Biochemist: This site on the DUF2087 domain-containing protein mixes acids and bases with a few hydrophobic side chains. How does a minibinder pack against it without setting like charges together?

The target: MYIEKFHFTEEERKKTIEAFIKNGVLRELPSKEKRKVIILLELIKKFEEGSSYSEKEVNEIIKNFYKDFAILRRYLVDYQLLERSKDCSSYWINSSLAIKNITN

The starting binder, 89 residues long: GIESLKKKIKRLVEKAMNNPEQIVKLAKEIIKLLRQLMKEIKPDKEKQGQFKSLIEDLESIIDRADNNPGYNPTSPIADVLRWILELIQ

Modelled complex:
């Protein structure tokens, strides 16, 4: 899974969250890829394992977090945190991520 | 034809990237051309869903821009336009 290339400490995670997320809302997208991964890992927590979502449902979840939902939806798929059907009609948490979260 | 529509879409995307003050107007024109392109290509269900997803993204961003004076749609429209170029290659 693509995100496995990124290693960061709990200190790095905490600092990024404090810098970029206020009252549950992302203020701006980080420019550095490691920081983007940290933000995406926080965002994926708003989704439930074993659930299937329409694109509109994904967009609404993201809109509560950040105003520009389409770029974050694209990142969640590109970083392999979400999978989607080829017609973009259905989204779900990547099964590999779910296994890792269970062990942590 | 199909190639003529693709070339026109690519030209309008380039114009939109170079003229951000017109990006909402040009995005509306691009949506019309994408729907025409879909009629010509007659894509399968998967590709049709991919076109629909990008069109709906543009429509949602345009709608937000029209209803929220403080919202700047330039960057999010530009992102979707780049993905449209990827789709129609």
């Amino acid at each position: 899974m693509y995100i496995e290339k990124f290693h960061f400490t709990e200190e790095e995670r905490k600092k990024t969250i404090e810098a970029f997320i206020k009252n549950g809302v992302l203020r701006e997208l980080p420019s550095k890829e490691k920081r983007k991964v940290i933000i995406l890992l926080e965002l994926i927590k708003k989704f439930e394992e074993g659930s299937s979502y329409s694109e509109k449902e994904v967009n609404e979840i993201i809109k509560n977090f950040y105003k520009d939902f389409a770029i974050l939806r694209r990142y969640l798929v590109d970083y392999q945190l979400l999978e989607r059907s080829k017609d973009c009609s259905s989204y779900w948490i990547n099964s590999s991520l779910a296994i890792k979260n269970i062990t942590n | 034809g199909i190639e003529s529509l693709k070339k026109k879409i690519k030209r309008l995307v380039e114009k939109a990237m170079n003229n951000p003050e017109q990006i909402v107007k040009l995005a509306k024109e691009i949506i019309k051309l994408l729907r025409q392109l879909m009629k010509e290509i007659k894509p399968d269900k998967e590709k049709q869903g991919q076109f629909k997803s990008l069109i709906e993204d543009l429509e949602s961003i345009i709608d937000r821009a029209d209803n929220n004076p403080g919202y700047n749609p330039t960057s999010p429209i530009a992102d979707v336009l780049r993905w449209i170029l990827e789709l129609i290659q």

Structural biologist: It presents its third and fourth helices and the loop between them. All structures and binding effects here come from computation, not measurement. Each variant is compared with the baseline, the best design so far.

Biochemist: Take Gly49→Leu. The binder's glycine, on helix 3, grazes target Asp87 and Cys88. Is it fair to say this outperforms the baseline?

Structural biologist: No, it is predicted to underperform badly. No reliable pose emerges, perhaps because leucine crowds that target loop.

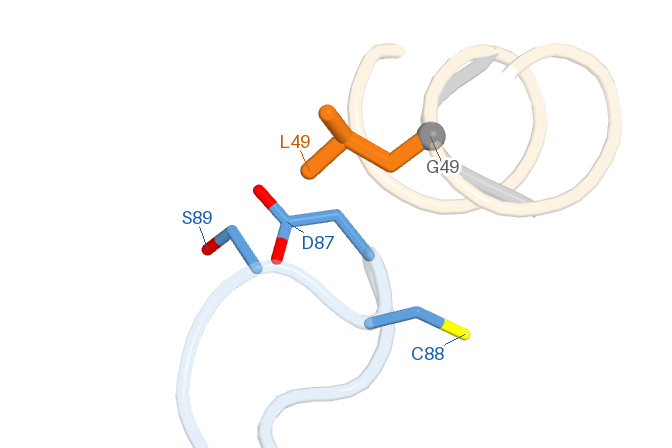
Gly49→Leu overlaid on the earlier pose near Asp87, Cys88 and Ser89, with the old residue gray, the new one orange and target residues blue. Here and below, any dashes link polar atoms that lie close in one sampled model; the description keeps to bonds found in a majority of the models.

Biochemist: Lys45→Glu replaces a lysine that brushes target Asp87. Stronger binder or weaker?

Structural biologist: Much weaker, by prediction. The glutamate sits close to Asp87, so repulsion probably replaces a mild attraction.

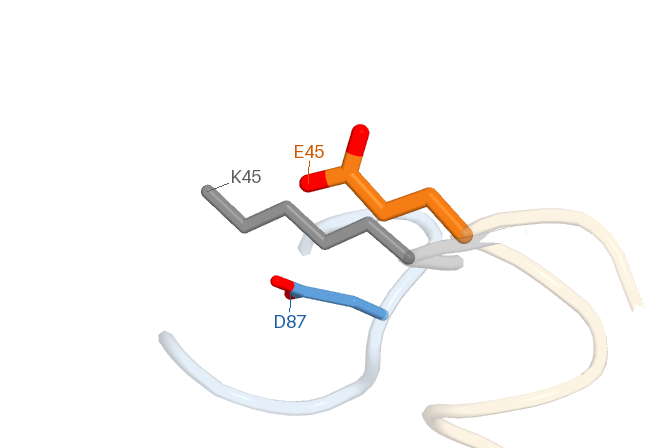
Lys45→Glu beside target Asp87.

Biochemist: Glu46 rests against target Lys86. Would Glu46→Tyr bind more weakly or more strongly?

Structural biologist: Far more weakly, most likely, and the modelled pose is uncertain. Losing an acid beside that lysine may contribute.

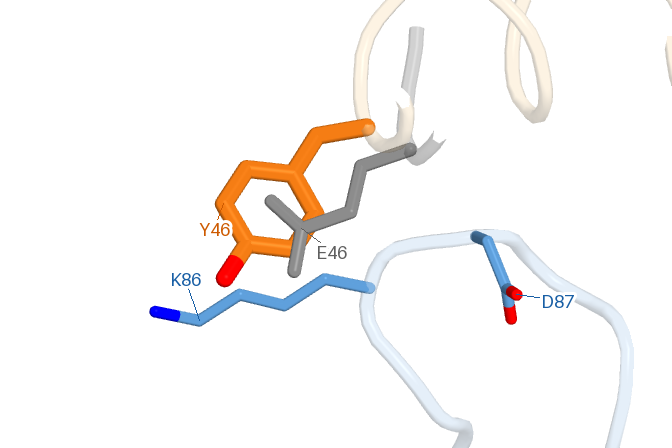
Glu46→Tyr with target Lys86 and Asp87.

Biochemist: Asp57, on helix 3, forms a salt bridge with target Arg73 but lies near target Glu55. Does Asp57→Ile reduce affinity?

Structural biologist: Yes, predicted affinity falls sharply, with no dependable pose. The salt bridge presumably matters more than relief from the neighboring acid.

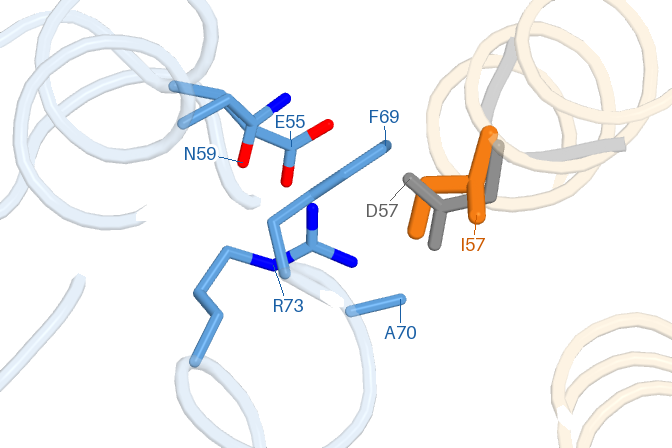
Asp57→Ile overlaid on the earlier pose near target Glu55, Phe69, Ala70 and Arg73.

Biochemist: Trp83, on helix 4, lies against target Ala70, Ile71 and Arg74. Can I order Trp83→Leu without worrying about losing binding?

Structural biologist: No, binding is expected to drop steeply, and the complex cannot be modelled convincingly. Leucine may be a poor substitute for a flat ring against that surface.

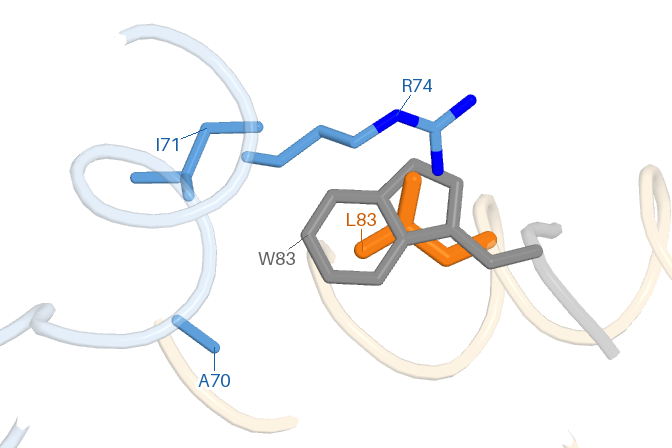
Trp83→Leu with target Ala70, Ile71 and Arg74.

Biochemist: In the binder's loop, Tyr71 touches target Lys67 and hydrogen-bonds to Asp68. Does Tyr71→Trp outperform the baseline?

Structural biologist: No, it is predicted to underperform. Tryptophan only skims Asp68, which suggests that tyrosine's shape and hydroxyl suit this polar spot better.

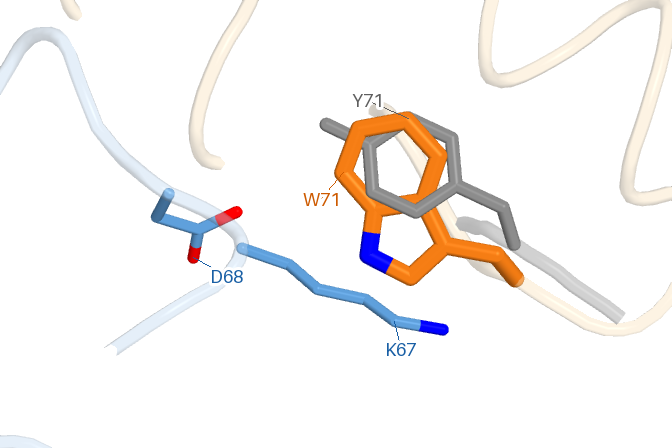
Tyr71→Trp with target Lys67 and Asp68.

Biochemist: Pro76, on helix 4, sits against target Asp68. Which describes Pro76→Asn, stronger or weaker?

Structural biologist: Much weaker in the prediction. Asparagine keeps the packing and adds a hydrogen bond to Asp68, so the contacts don't explain it. Proline's rigidity may be what counts.

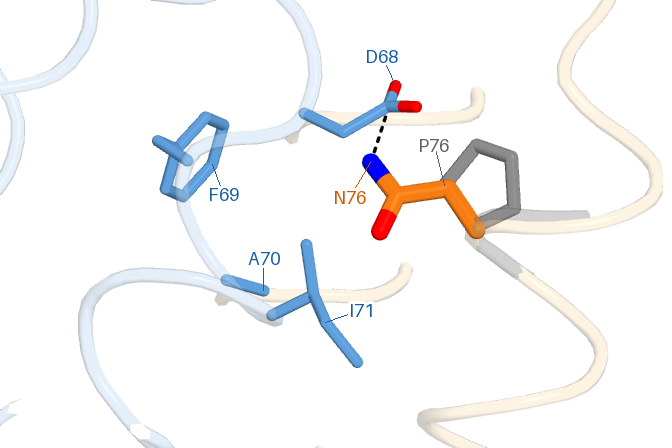
Pro76→Asn with target Asp68, Phe69, Ala70 and Ile71.

Biochemist: Trp83→Tyr swaps the ring lying on target Ala70, Ile71 and Arg74. Would it bind more weakly or more strongly?

Structural biologist: More strongly, the prediction says, and it becomes the baseline. Tyrosine packs against Arg74 and Asp78 and hydrogen-bonds to Asp78. Elsewhere, binder Ser53 gains hydrogen bonds to target Arg73 and Arg74, and binder Leu54 meets Arg74, while binder Glu86 loses its salt bridge to that arginine. Tyrosine plausibly keeps the flat face leucine lacks while adding a well-placed hydroxyl.

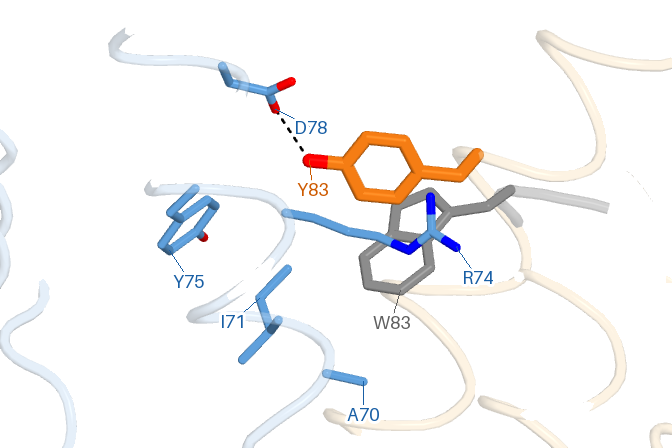
Trp83→Tyr with target Ala70, Ile71, Arg74, Tyr75 and Asp78.

Biochemist: Gln50, on helix 3, hydrogen-bonds to the backbone of target Lys86. Does Gln50→Met reduce affinity?

Structural biologist: No, predicted affinity holds about steady, and the baseline keeps glutamine. Methionine leans on Lys86, so packing by a similarly long, flexible chain apparently makes up for the hydrogen bond.

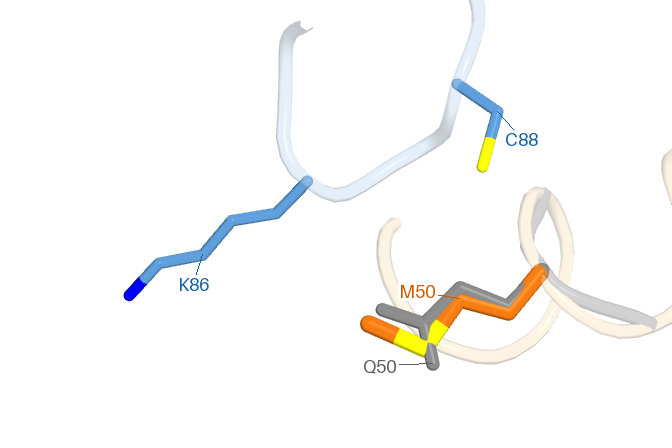
Gln50→Met with target Lys86 and Cys88.

Biochemist: Can I safely order Gly49→Ile, where the glycine just reaches target Asp87 and Cys88?

Structural biologist: No, a large loss of binding is predicted, without a credible pose. Together with leucine, this suggests there is little room for a bulky side chain.

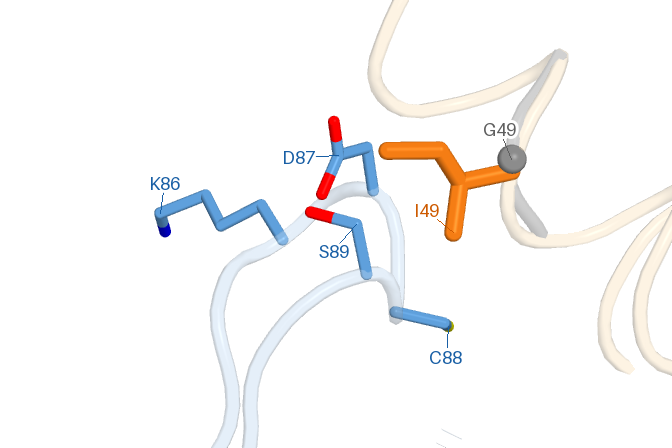
Gly49→Ile overlaid on the earlier pose near target Lys86, Asp87, Cys88 and Ser89.

Biochemist: Glu46→Lys reverses the charge resting on target Lys86. Would it be accurate to say it beats the baseline?

Structural biologist: No, it is predicted to fall short. The new lysine still contacts Lys86, but binder Ser53 loses its hydrogen bond to target Arg73. Both replacements here remove an acid beside a base, a plausible shared cost.

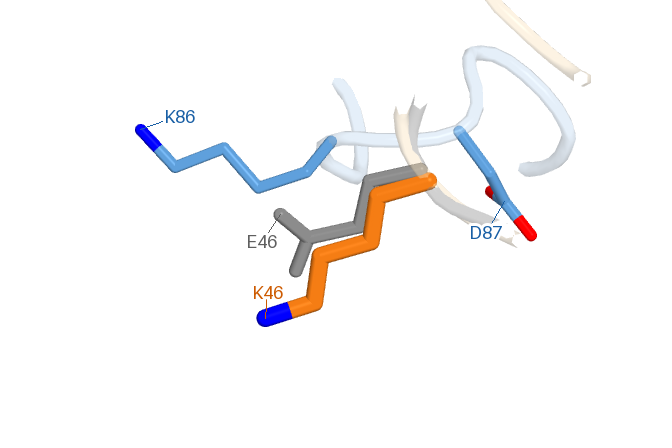
Glu46→Lys with target Lys86 and Asp87.

Biochemist: In this baseline, Arg64 on helix 3 packs against target Lys67, hydrogen-bonds to its backbone and forms a salt bridge with Asp68. Is Arg64→Tyr stronger or weaker?

Structural biologist: Far weaker, as modelled. Tyrosine retains only the packing on Lys67, so the missing polar contacts are the likely cause.

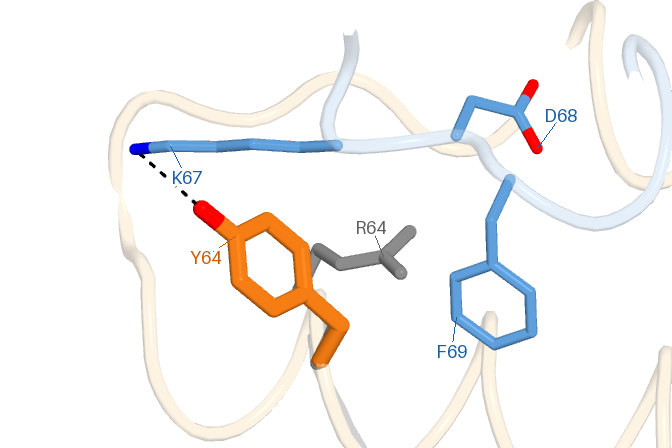
Arg64→Tyr with target Lys67, Asp68 and Phe69.

Biochemist: Leu54, on helix 3, presses against target Arg74. Would Leu54→Phe weaken or strengthen binding?

Structural biologist: Strengthen it, by prediction, so it joins Tyr83 in the baseline. Yet phenylalanine hardly touches Arg74. Binder Tyr83 gains packing on target Ile71, while binder Ser53 loses its hydrogen bond to Arg74. The benefit may be indirect, through how the binder's helices settle.

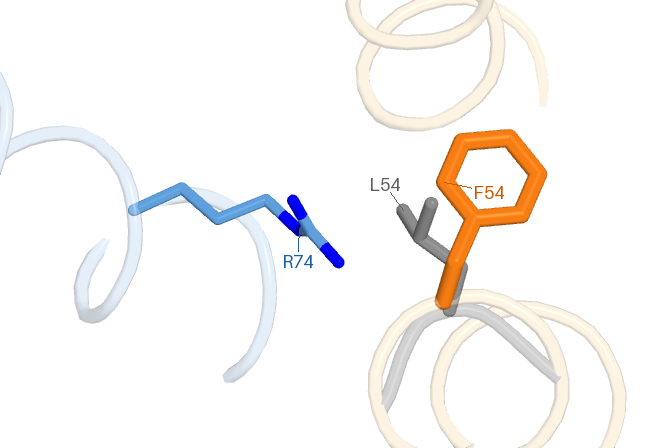
Leu54→Phe beside target Arg74.

Biochemist: Asp79, on helix 4, contacts target Ile71. Does Asp79→Lys lower affinity?

Structural biologist: Yes, computed affinity drops greatly, and no trustworthy pose remains. A positive charge may be unwelcome near this hydrophobic residue and the target's arginines.

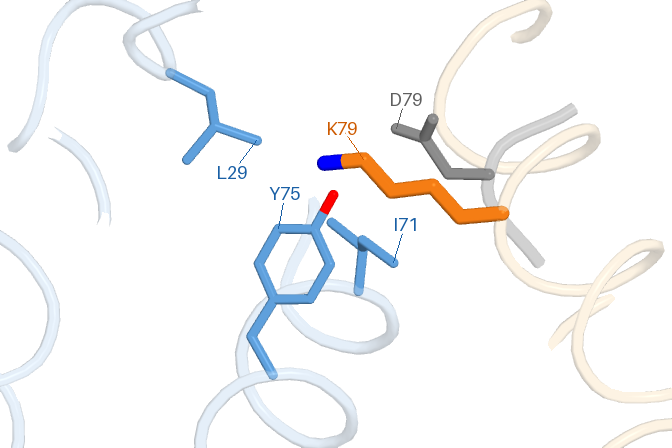
Asp79→Lys overlaid on the earlier pose near target Leu29, Ile71 and Tyr75.

Biochemist: Can I order Asp79→Phe, replacing that same contact with Ile71, without losing binding?

Structural biologist: Yes, predicted binding is about level, so the baseline keeps aspartate. Phenylalanine packs against target Ile71, Arg74 and Tyr75. Binder Pro76 gains contact with Ile71 as binder Tyr83 loses it, so gains and losses may cancel. The acid itself seems dispensable.

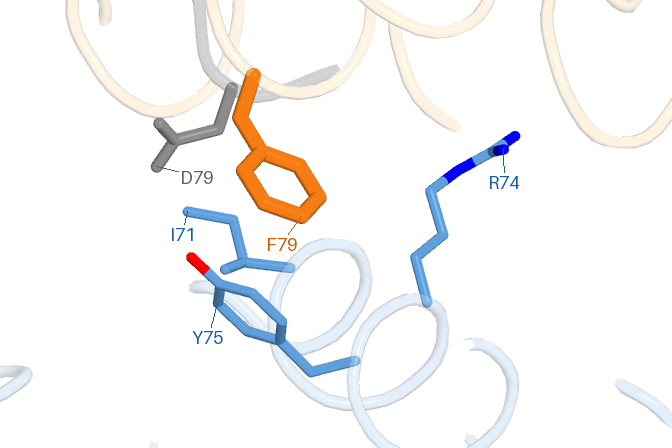
Asp79→Phe with target Ile71, Arg74 and Tyr75.

Biochemist: Gln50→Ile replaces the side chain that hydrogen-bonds to the backbone of target Lys86. Does it outperform the baseline?

Structural biologist: No, it is predicted to do far worse, with no well-defined pose. Since methionine is tolerated, the lost hydrogen bond alone is an unlikely cause. Isoleucine's shorter, branched shape may fit poorly.

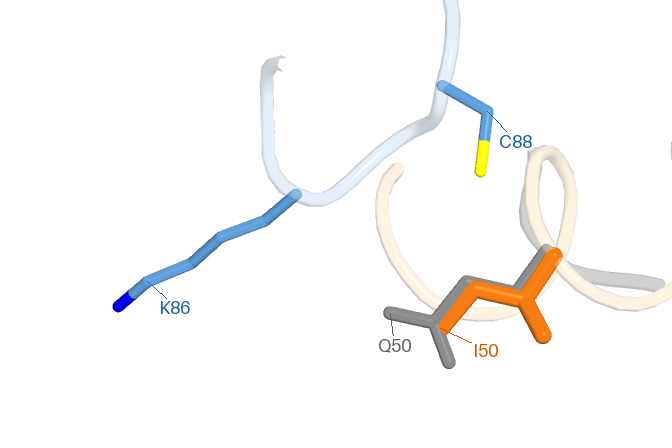
Gln50→Ile with target Lys86 and Cys88.

Biochemist: Which design comes out best overall?

Structural biologist: The one carrying Leu54→Phe/Trp83→Tyr. It is predicted to bind better than the start, with a confidently modelled interface.

Its sequence: GIESLKKKIKRLVEKAMNNPEQIVKLAKEIIKLLRQLMKEIKPDKEKQGQFKSFIEDLESIIDRADNNPGYNPTSPIADVLRYILELIQ

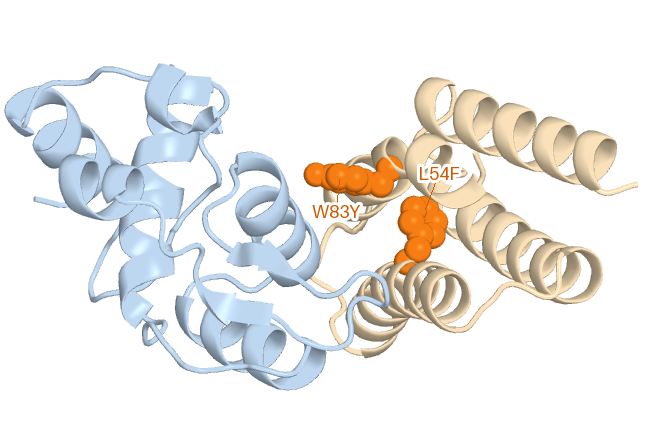
The final complex, with the target pale blue, the binder pale orange and the side chains changed from the start as orange spheres.

Biochemist: So what does this target want from a binder?

Structural biologist: On helix 3, the predictions favor Asp57, which now forms salt bridges with target Arg73 and Arg74, and Ser53, which hydrogen-bonds to target Glu55 and Arg73. Phenylalanine suits position 54, perhaps indirectly. Facing the target loop from Lys86 to Cys88, they favor Lys45, Glu46, tiny Gly49 and a long, unbranched glutamine or methionine at 50.

Around target Lys67 and Asp68, they favor keeping the binder's Arg64, Tyr71 and Pro76. On helix 4, position 83 does best with tyrosine, whose ring lies on target Ile71 and Arg74 and which hydrogen-bonds to Asp78. Position 79 accepts aspartate or phenylalanine.

They argue against bulk at 49, isoleucine at 50 or 57, leucine at 83, an acid at 45, and lysine at 46 or 79. Extra contacts alone do not guarantee better predicted binding; shape and charge have to fit too.